The target is a glutathione S-transferase from Liliopsida.

Target sequence: FIAHEQKRDQHQSSKQHGGPTMAEKGVKVFGMWASPMAIRVEWALRLKGVGYEYVDEDLASKSDALLRHNPVTKKVPVLVHDGKPIAESTIIVEYIDEAWKDGYPIMPADPYDRAQARFWARFADDKVNAYALSVQ

Starting binder, a 63-residue minibinder: MSEAAVYTLLSIIAQIIYLAFLRRRRRSSPEEAAEVVRRYREAKEAALDEDPERVLEIIRELL

Computed backbone of the complex, before any changes:
Amino acid sequence: FIAHEQKRDQHQSSKQHGGPTMAEKGVKVFGMWASPMAIRVEWALRLKGVGYEYVDEDLASKSDALLRHNPVTKKVPVLVHDGKPIAESTIIVEYIDEAWKDGYPIMPADPYDRAQARFWARFADDKVNAYALSVQ
Amino acid sequence: MSEAAVYTLLSIIAQIIYLAFLRRRRRSSPEEAAEVVRRYREAKEAALDEDPERVLEIIRELL
């Protein structure tokens, strides 16, 4: 409860100046520096011109915040937008495209083109996962 | 070119950078590990800055 007054003061001060990105208020990405799935989310946000705070997780010691925002799979990436968590990188990318419609378009409008985009993205992900397993 | 290509290209490019990193990391000595990580971070930042020539340069060095 002591933190309540300190949280209010810290939230109201200009804490954004020290961050690695020029974060837009209410947009946070939980990721891992090597994860291509997390990079995909960052690219989508940058294409939309949306700043974000990036939290780099240690997957051997996941933060309490990550576990609260994604208790089901406990994986990165997670986008937290205005306190609301979205998990799974391709779901997050489609969410970003819908939430910031005025930015650079990521998904096509035509239903067939949308289906094709999802198919080939999944195909590429499946091929990379198969390769990664084969070299372990 | 359809807009479908943007969504798919973002997915493919991220995976190509990651594959180059995995292949180089497997060939690297412990002494080289920090440099390999630094190159991967550079490729990630170059891609985020939409600099494809820099991305290709780093991928070539990782391979």

The structures and binding effects described here may be plausible, but all were computed and none was measured.

## p.Thr8Ser

The starting design served as the first template, meaning the best design so far. Its Thr8, in helix 1, only grazed the target's Ala117 and Trp120. With p.Thr8Ser in place, the target was predicted to be engaged about as well as by the template. Serine brushed the same residues plus Ala121, suggesting that the lost methyl group had contributed little. The template stayed.

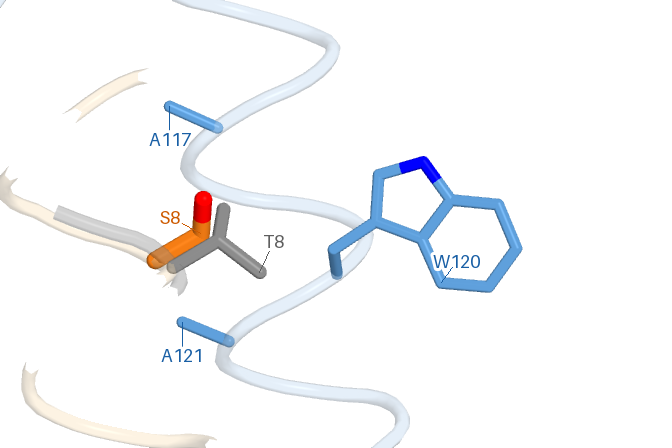
p.Thr8Ser, with the old side chain in gray, the new one in orange and the target's Ala117, Trp120 and Ala121 in blue. Dashes in these pictures mark polar contacts in a single prediction; the text goes by what most predictions agree on, which may be fewer bonds.

## p.Ala33Arg

The binder's Ala33, in helix 2, had no steady contact with the target. In the p.Ala33Arg variant, the modelled hold was essentially unchanged. Arginine found no lasting partner either, and it was not kept.

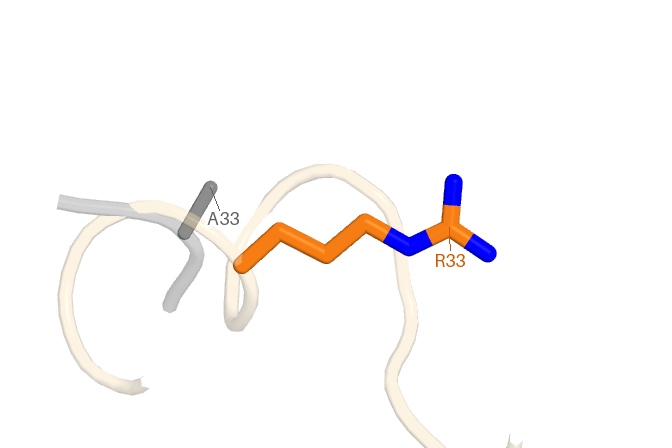
p.Ala33Arg, with no target residue near enough to draw.

## p.Val6Tyr + p.Ala47Tyr + p.Leu48Gln

The binder's Val6 rested on the target's Tyr104. In the loop after helix 2, Ala47 touched the target's Trp43 and hydrogen-bonded to it through the backbone, while Leu48 lay against Glu42, Trp43 and Arg46. These changes left the predicted hold looser than the template's, and were dropped. The variant could not be placed reliably. Crowding by the tyrosines or the loss of a nonpolar leucine could each be responsible.

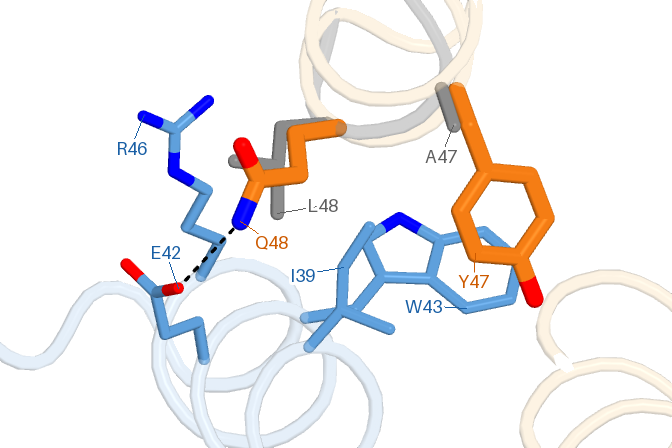
p.Leu48Gln and p.Ala47Tyr near the target's Ile39, Glu42, Trp43 and Arg46.

## p.Glu3Trp

Near the binder's N-terminus, Glu3 leaned on the target's Pro108. The change to tryptophan was predicted neither to help nor to hurt binding much. The new ring made no steady contact, while the binder's Ala5 took over at Pro108, which may have evened things out. The template was retained.

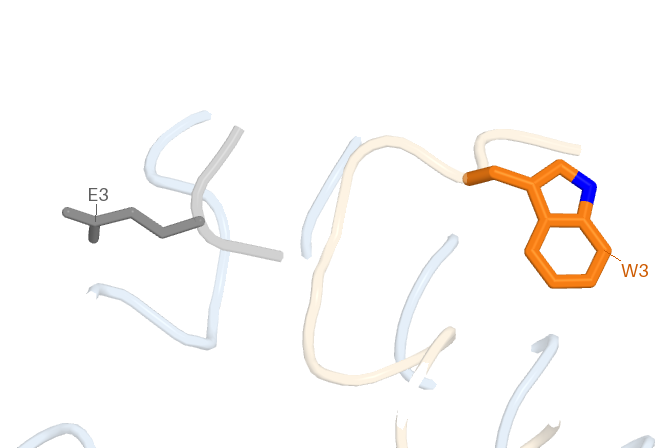
p.Glu3Trp, with the old binder laid onto the new pose and no target residue close enough to show.

## p.Tyr40Arg + p.Arg41Gln + p.Asp49Asn

The binder's Tyr40 and Arg41 both met the target's Trp33, and Tyr40 also touched Ala34 and hydrogen-bonded to its backbone. The binder's Asp49 formed a salt bridge with the target's Arg46. After these changes, the computed affinity was lower, so none was kept. The pose was uncertain. An aromatic ring and the salt bridge's negative charge had gone together, and either might have mattered.

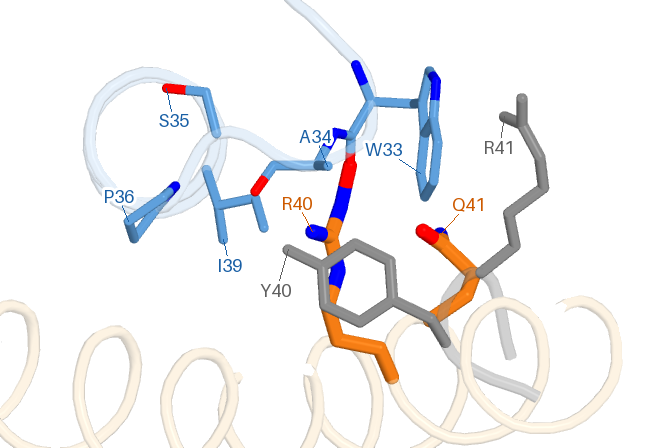
p.Tyr40Arg and p.Arg41Gln beside the target's Trp33, Ala34, Pro36 and Ile39.

## p.Leu10Glu + p.Tyr40Gln + p.Arg41Tyr

The binder's Leu10 sat against the target's Trp43 and Leu47, while Tyr40 and Arg41 flanked the target's Trp33. With these three replaced, the target was predicted to be engaged worse than by the template, which stayed. No trustworthy pose emerged. Putting a charge on a greasy patch is usually costly, though the helix 2 changes could share the blame.

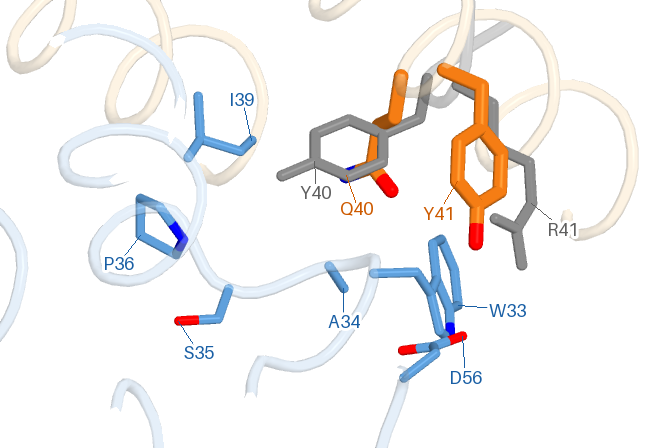
p.Tyr40Gln and p.Arg41Tyr, laid onto the earlier pose, near the target's Trp33, Ala34 and Pro36.

## p.Phe21Leu + p.Glu45Ile + p.Asp49Glu

The binder's Phe21 touched the target's Trp33, Glu45 had no steady partner, and Asp49 paired with the target's Arg46. In this variant, the modelled hold was weaker, and the changes were discarded. Its placement was too doubtful to read contacts from. Leucine may suit a tryptophan less well than an aromatic ring does, but no change was tested alone.

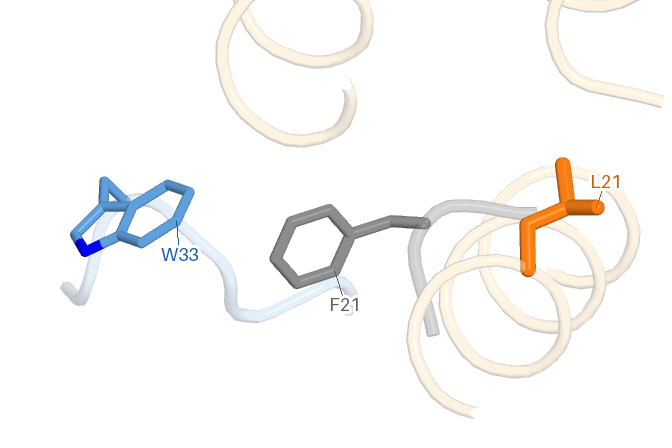
p.Phe21Leu, laid onto the earlier pose, next to the target's Trp33.

## p.Ala14Thr

In the middle of helix 1, the binder's Ala14 faced the target's Pro36, Ile39 and Trp43. p.Ala14Thr left the predicted hold tighter than the template's. Threonine kept those contacts and also reached the target's Arg40, forming a hydrogen bond. The site apparently had room for a little more bulk, and a hydroxyl suited its polar edge. This variant became the template.

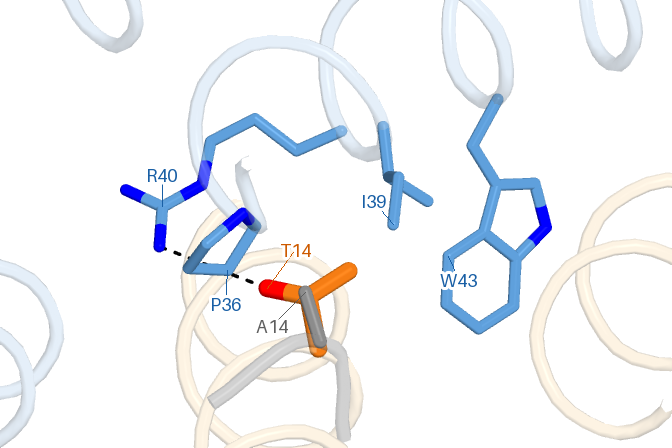
p.Ala14Thr among the target's Pro36, Ile39, Arg40 and Trp43.

## p.Tyr7Phe + p.Tyr40Arg + p.Leu48Ala

The binder's Tyr7 was nestled among the target's Thr90, Val93, Glu94, Ile106, Met107, Ala117, Arg118 and Ala121, hydrogen-bonding to Glu94 and, backbone to backbone, to Ile106. The binder's Tyr40 met the target's Trp33 and Ala34, and Leu48 covered Glu42, Trp43 and Arg46. The combination was predicted to hurt binding badly and was dropped. There was no dependable pose, though positions 40 and 48 had both featured in earlier setbacks.

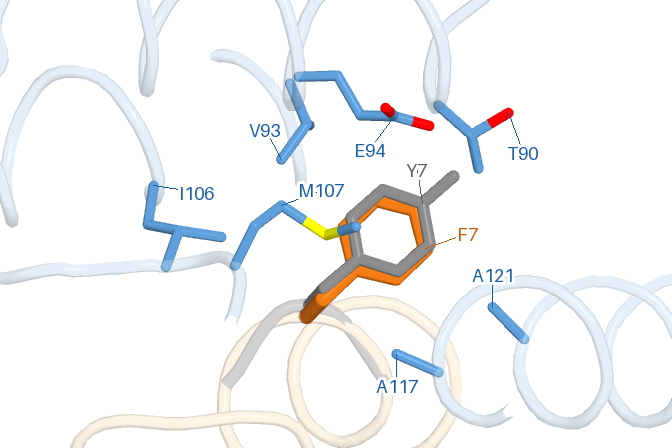
p.Tyr7Phe among target residues including Val93, Glu94, Ile106 and Met107.

## p.Tyr7Arg + p.Leu10Ile + p.Thr14Arg

These changes ran along one face of helix 1. Tyr7 filled the pocket around the target's Ile106, Leu10 touched the target's Trp43, Ala44 and Leu47, and Thr14 bonded to the target's Arg40. Afterwards, the computed affinity was far lower, and the template stood. The binder could not be positioned with confidence. Two long, charged arginines plausibly fitted poorly into close, largely nonpolar sites, each beside a target arginine.

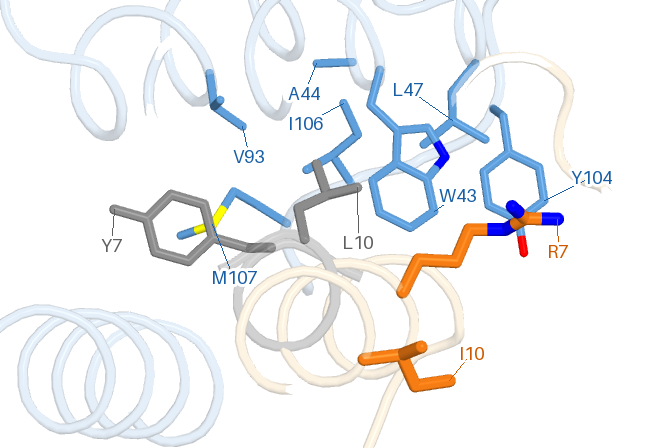
p.Tyr7Arg and p.Leu10Ile, laid onto the earlier pose, near the target's Trp43, Leu47, Val93 and Ile106.

## p.Leu48Asp

The binder's Leu48 lay across the target's Glu42, Trp43 and Arg46. With p.Leu48Asp alone in place, the target was predicted to be engaged far worse than by the template. The pose was unreliable, but this time the cost traced to one position. Aspartate probably could not replace leucine's nonpolar cover for Trp43, and may have been repelled by Glu42. Leucine stayed.

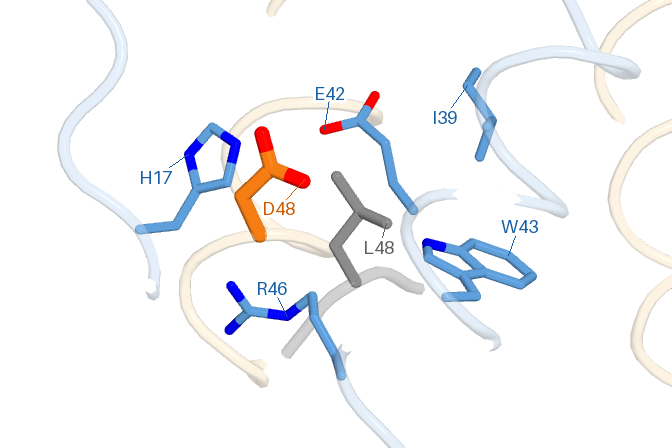
p.Leu48Asp near the target's Ile39, Glu42, Trp43 and Arg46.

## p.Glu45Asp

The binder's Glu45, in helix 2, just brushed the target's Arg46. In the p.Glu45Asp variant, the modelled hold was weaker, so glutamate remained. Aspartate had no steady contact. Its shorter reach and poorer fit in helices may both have counted, since the lost contact alone was slim.

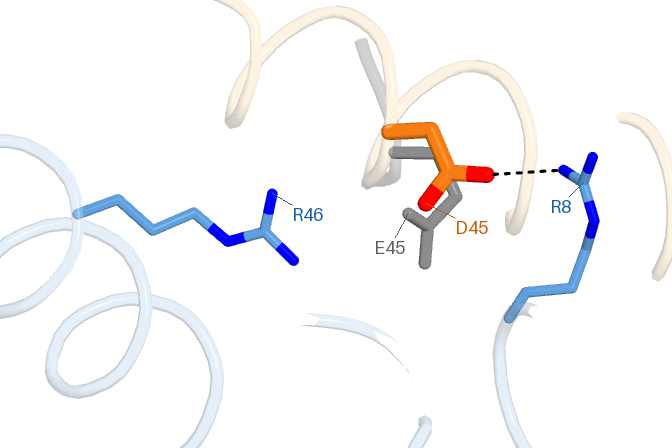
p.Glu45Asp with the target's Arg8 and Arg46.

## p.Ile13Phe

The binder's Ile13 rested against the target's Trp43. p.Ile13Phe left the predicted hold looser than the template's and was not adopted. Phenylalanine still touched Trp43, but the binder's Leu10 lost contact with the target's Ala44. The larger ring may have nudged the helix without adding a partner.

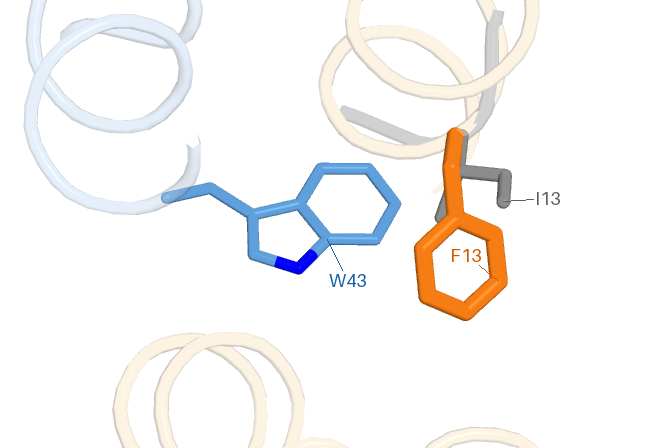
p.Ile13Phe beside the target's Trp43.

## p.Ala5Met + p.Thr14Asp + p.Tyr18Met

The binder's Ala5 touched the target's Pro108, Tyr18 touched Pro36, and Thr14 sat among Pro36, Ile39, Arg40 and Trp43. Together, these changes were predicted to hurt binding severely, and all were discarded. No clear pose was found. Even with Arg40 nearby, aspartate may have been too polar for its surroundings, though the methionines cannot be cleared.

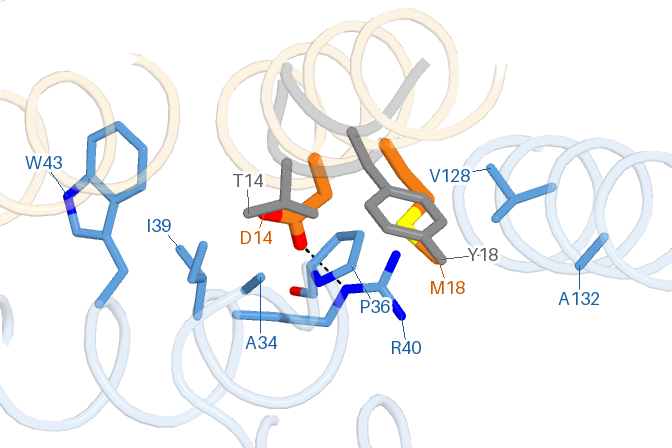
p.Thr14Asp and p.Tyr18Met near the target's Pro36, Ile39, Arg40 and Trp43.

## p.Leu10Ile

The binder's Leu10 contacted the target's Trp43, Ala44 and Leu47. After p.Leu10Ile, the computed affinity was far higher, and this variant became the template.

Isoleucine itself kept only Trp43, and the binder's Tyr7 lost its hydrogen bond to the target's Glu94. Elsewhere, however, the binder's Glu45 gained a salt bridge to the target's Arg46, and Glu50 reached the target's Phe1 and hydrogen-bonded to Trp43. Isoleucine branches closer to the backbone, which perhaps let the binder seat differently. In hindsight, the arginines probably spoiled the earlier variant that included this change.

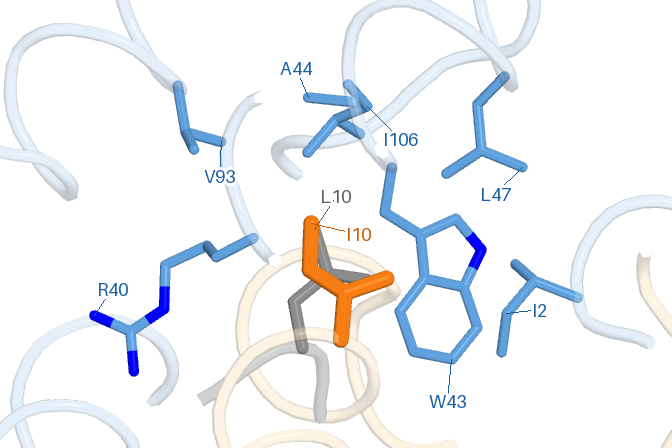
p.Leu10Ile with target residues including Arg40, Trp43, Ala44 and Leu47.

## p.Ser11Asp + p.Ala47Ile + p.Leu48Arg

The binder's Ser11 touched the target's Ala121, Ala47 touched Trp43, and Leu48 spanned Glu42, Trp43 and Arg46. With all three changed, the target was predicted to be engaged far worse than by the template, which was kept.

Asp11 gained a salt bridge to the target's Arg40, and Ile47 still met Trp43. Arg48 made a backbone hydrogen bond to the target's Arg46 but brought like charges together. The binder shifted, and its Val6 lost contact with the target's Ile106, as did the backbone bond from Tyr7. Losing Leu48 again seems a likely contributor.

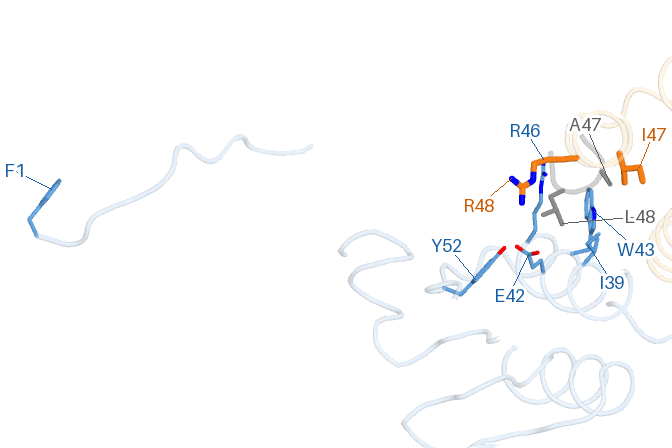
p.Leu48Arg and p.Ala47Ile near the target's Glu42, Trp43 and Arg46.

## p.Tyr7Phe + p.Glu45Phe + p.Ala47Gly

The binder's Tyr7 occupied the pocket around the target's Ile106, Glu45 formed a salt bridge with the target's Arg46, and Ala47 touched Trp43. In this variant, the modelled hold was stronger, and it became the template.

Phe7 kept all of tyrosine's contacts, so the hydroxyl looked dispensable. Phe45 spread over the target's Ile39, Glu42, Trp43 and Arg46, while Gly47 made no steady contact. The pose moved: the binder's Ile10, Tyr18 and Tyr40 gained the target's Leu47, Ala34 and Ile39, respectively, while contacts with its Tyr131 and Val135 and a salt bridge to Glu42 were lost. The new ring at position 45 is an appealing explanation, but was never tested alone.

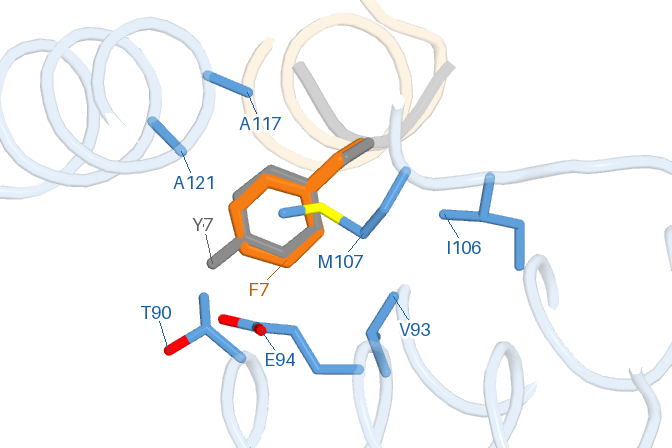
p.Tyr7Phe in the pocket formed by target residues including Val93, Ile106, Met107 and Ala121.

## p.Ala33Arg revisited

In this template, the binder's Ala33 still had no steady target contact. p.Ala33Arg left the predicted hold far looser, and alanine stayed. Arginine again found no partner, and the binder's Val6 gained a contact with the target's Tyr104. The contacts do not explain the drop, but a change that was neutral in one background proved costly in another.

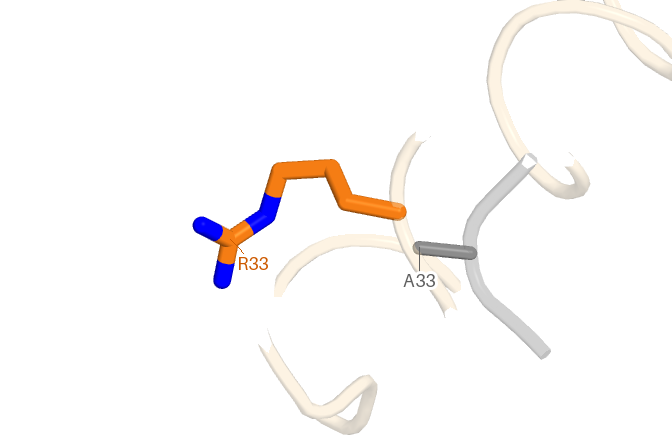
p.Ala33Arg, with no target residue within drawing range.

## p.Glu50Thr

The binder's Glu50, in the loop after helix 2, no longer had a steady target partner. Changing it to threonine was predicted to hurt binding greatly, so it was left as it was. Thr50 touched the target's Arg46, but the binder shifted. It gained contacts with the target's Trp43, Ala132 and Val135, while its Ile10 lost the target's Arg40 and Leu47, and Tyr18 lost Ala34. The loop may help set how the helices sit.

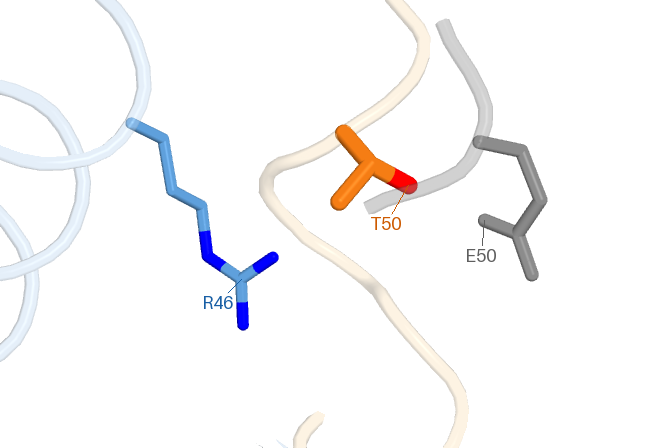
p.Glu50Thr near the target's Arg46, with the old binder laid onto the new pose.

## What this target wants

The best design carried p.Tyr7Phe + p.Leu10Ile + p.Ala14Thr + p.Glu45Phe + p.Ala47Gly. It was predicted to bind far better than the start, with a confidently modelled interface.

Final sequence: MSEAAVFTLISIITQIIYLAFLRRRRRSSPEEAAEVVRRYREAKFAGLDEDPERVLEIIRELL

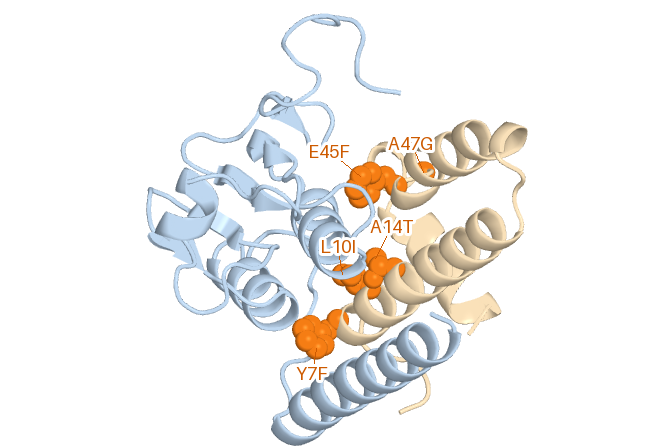
The final complex, with the target in pale blue, the binder in pale orange and side chains that differ from the start as orange spheres.

The predictions favor a mostly nonpolar collar around the target's Trp43, built from the binder's Ile10, Ile13, Thr14, Phe45 and Leu48, with Val55 and Ile59 from helix 3. Shape mattered here. Single changes supported isoleucine over leucine at position 10, isoleucine over phenylalanine at 13, threonine over alanine at 14, and leucine over aspartate at 48.

They also favor an aromatic ring at binder position 7, in the pocket by the target's Val93, Ile106 and Met107, and keeping Phe21, Tyr40 and Arg41 around the target's Trp33. The polar links from the binder's Gln15 to the target's Asp125 and from Asp49 to Arg46 persisted. Evidence for these is softer, coming from combined changes or contacts alone.

The predictions disfavor charges at binder positions 7, 10, 14 and 48, although only 48 was tested singly, and every variant that replaced Leu48 or Tyr40 fared worse. They also counsel care at positions 33 and 50, where changing a residue with no steady target contact could still sharply weaken the predicted binding.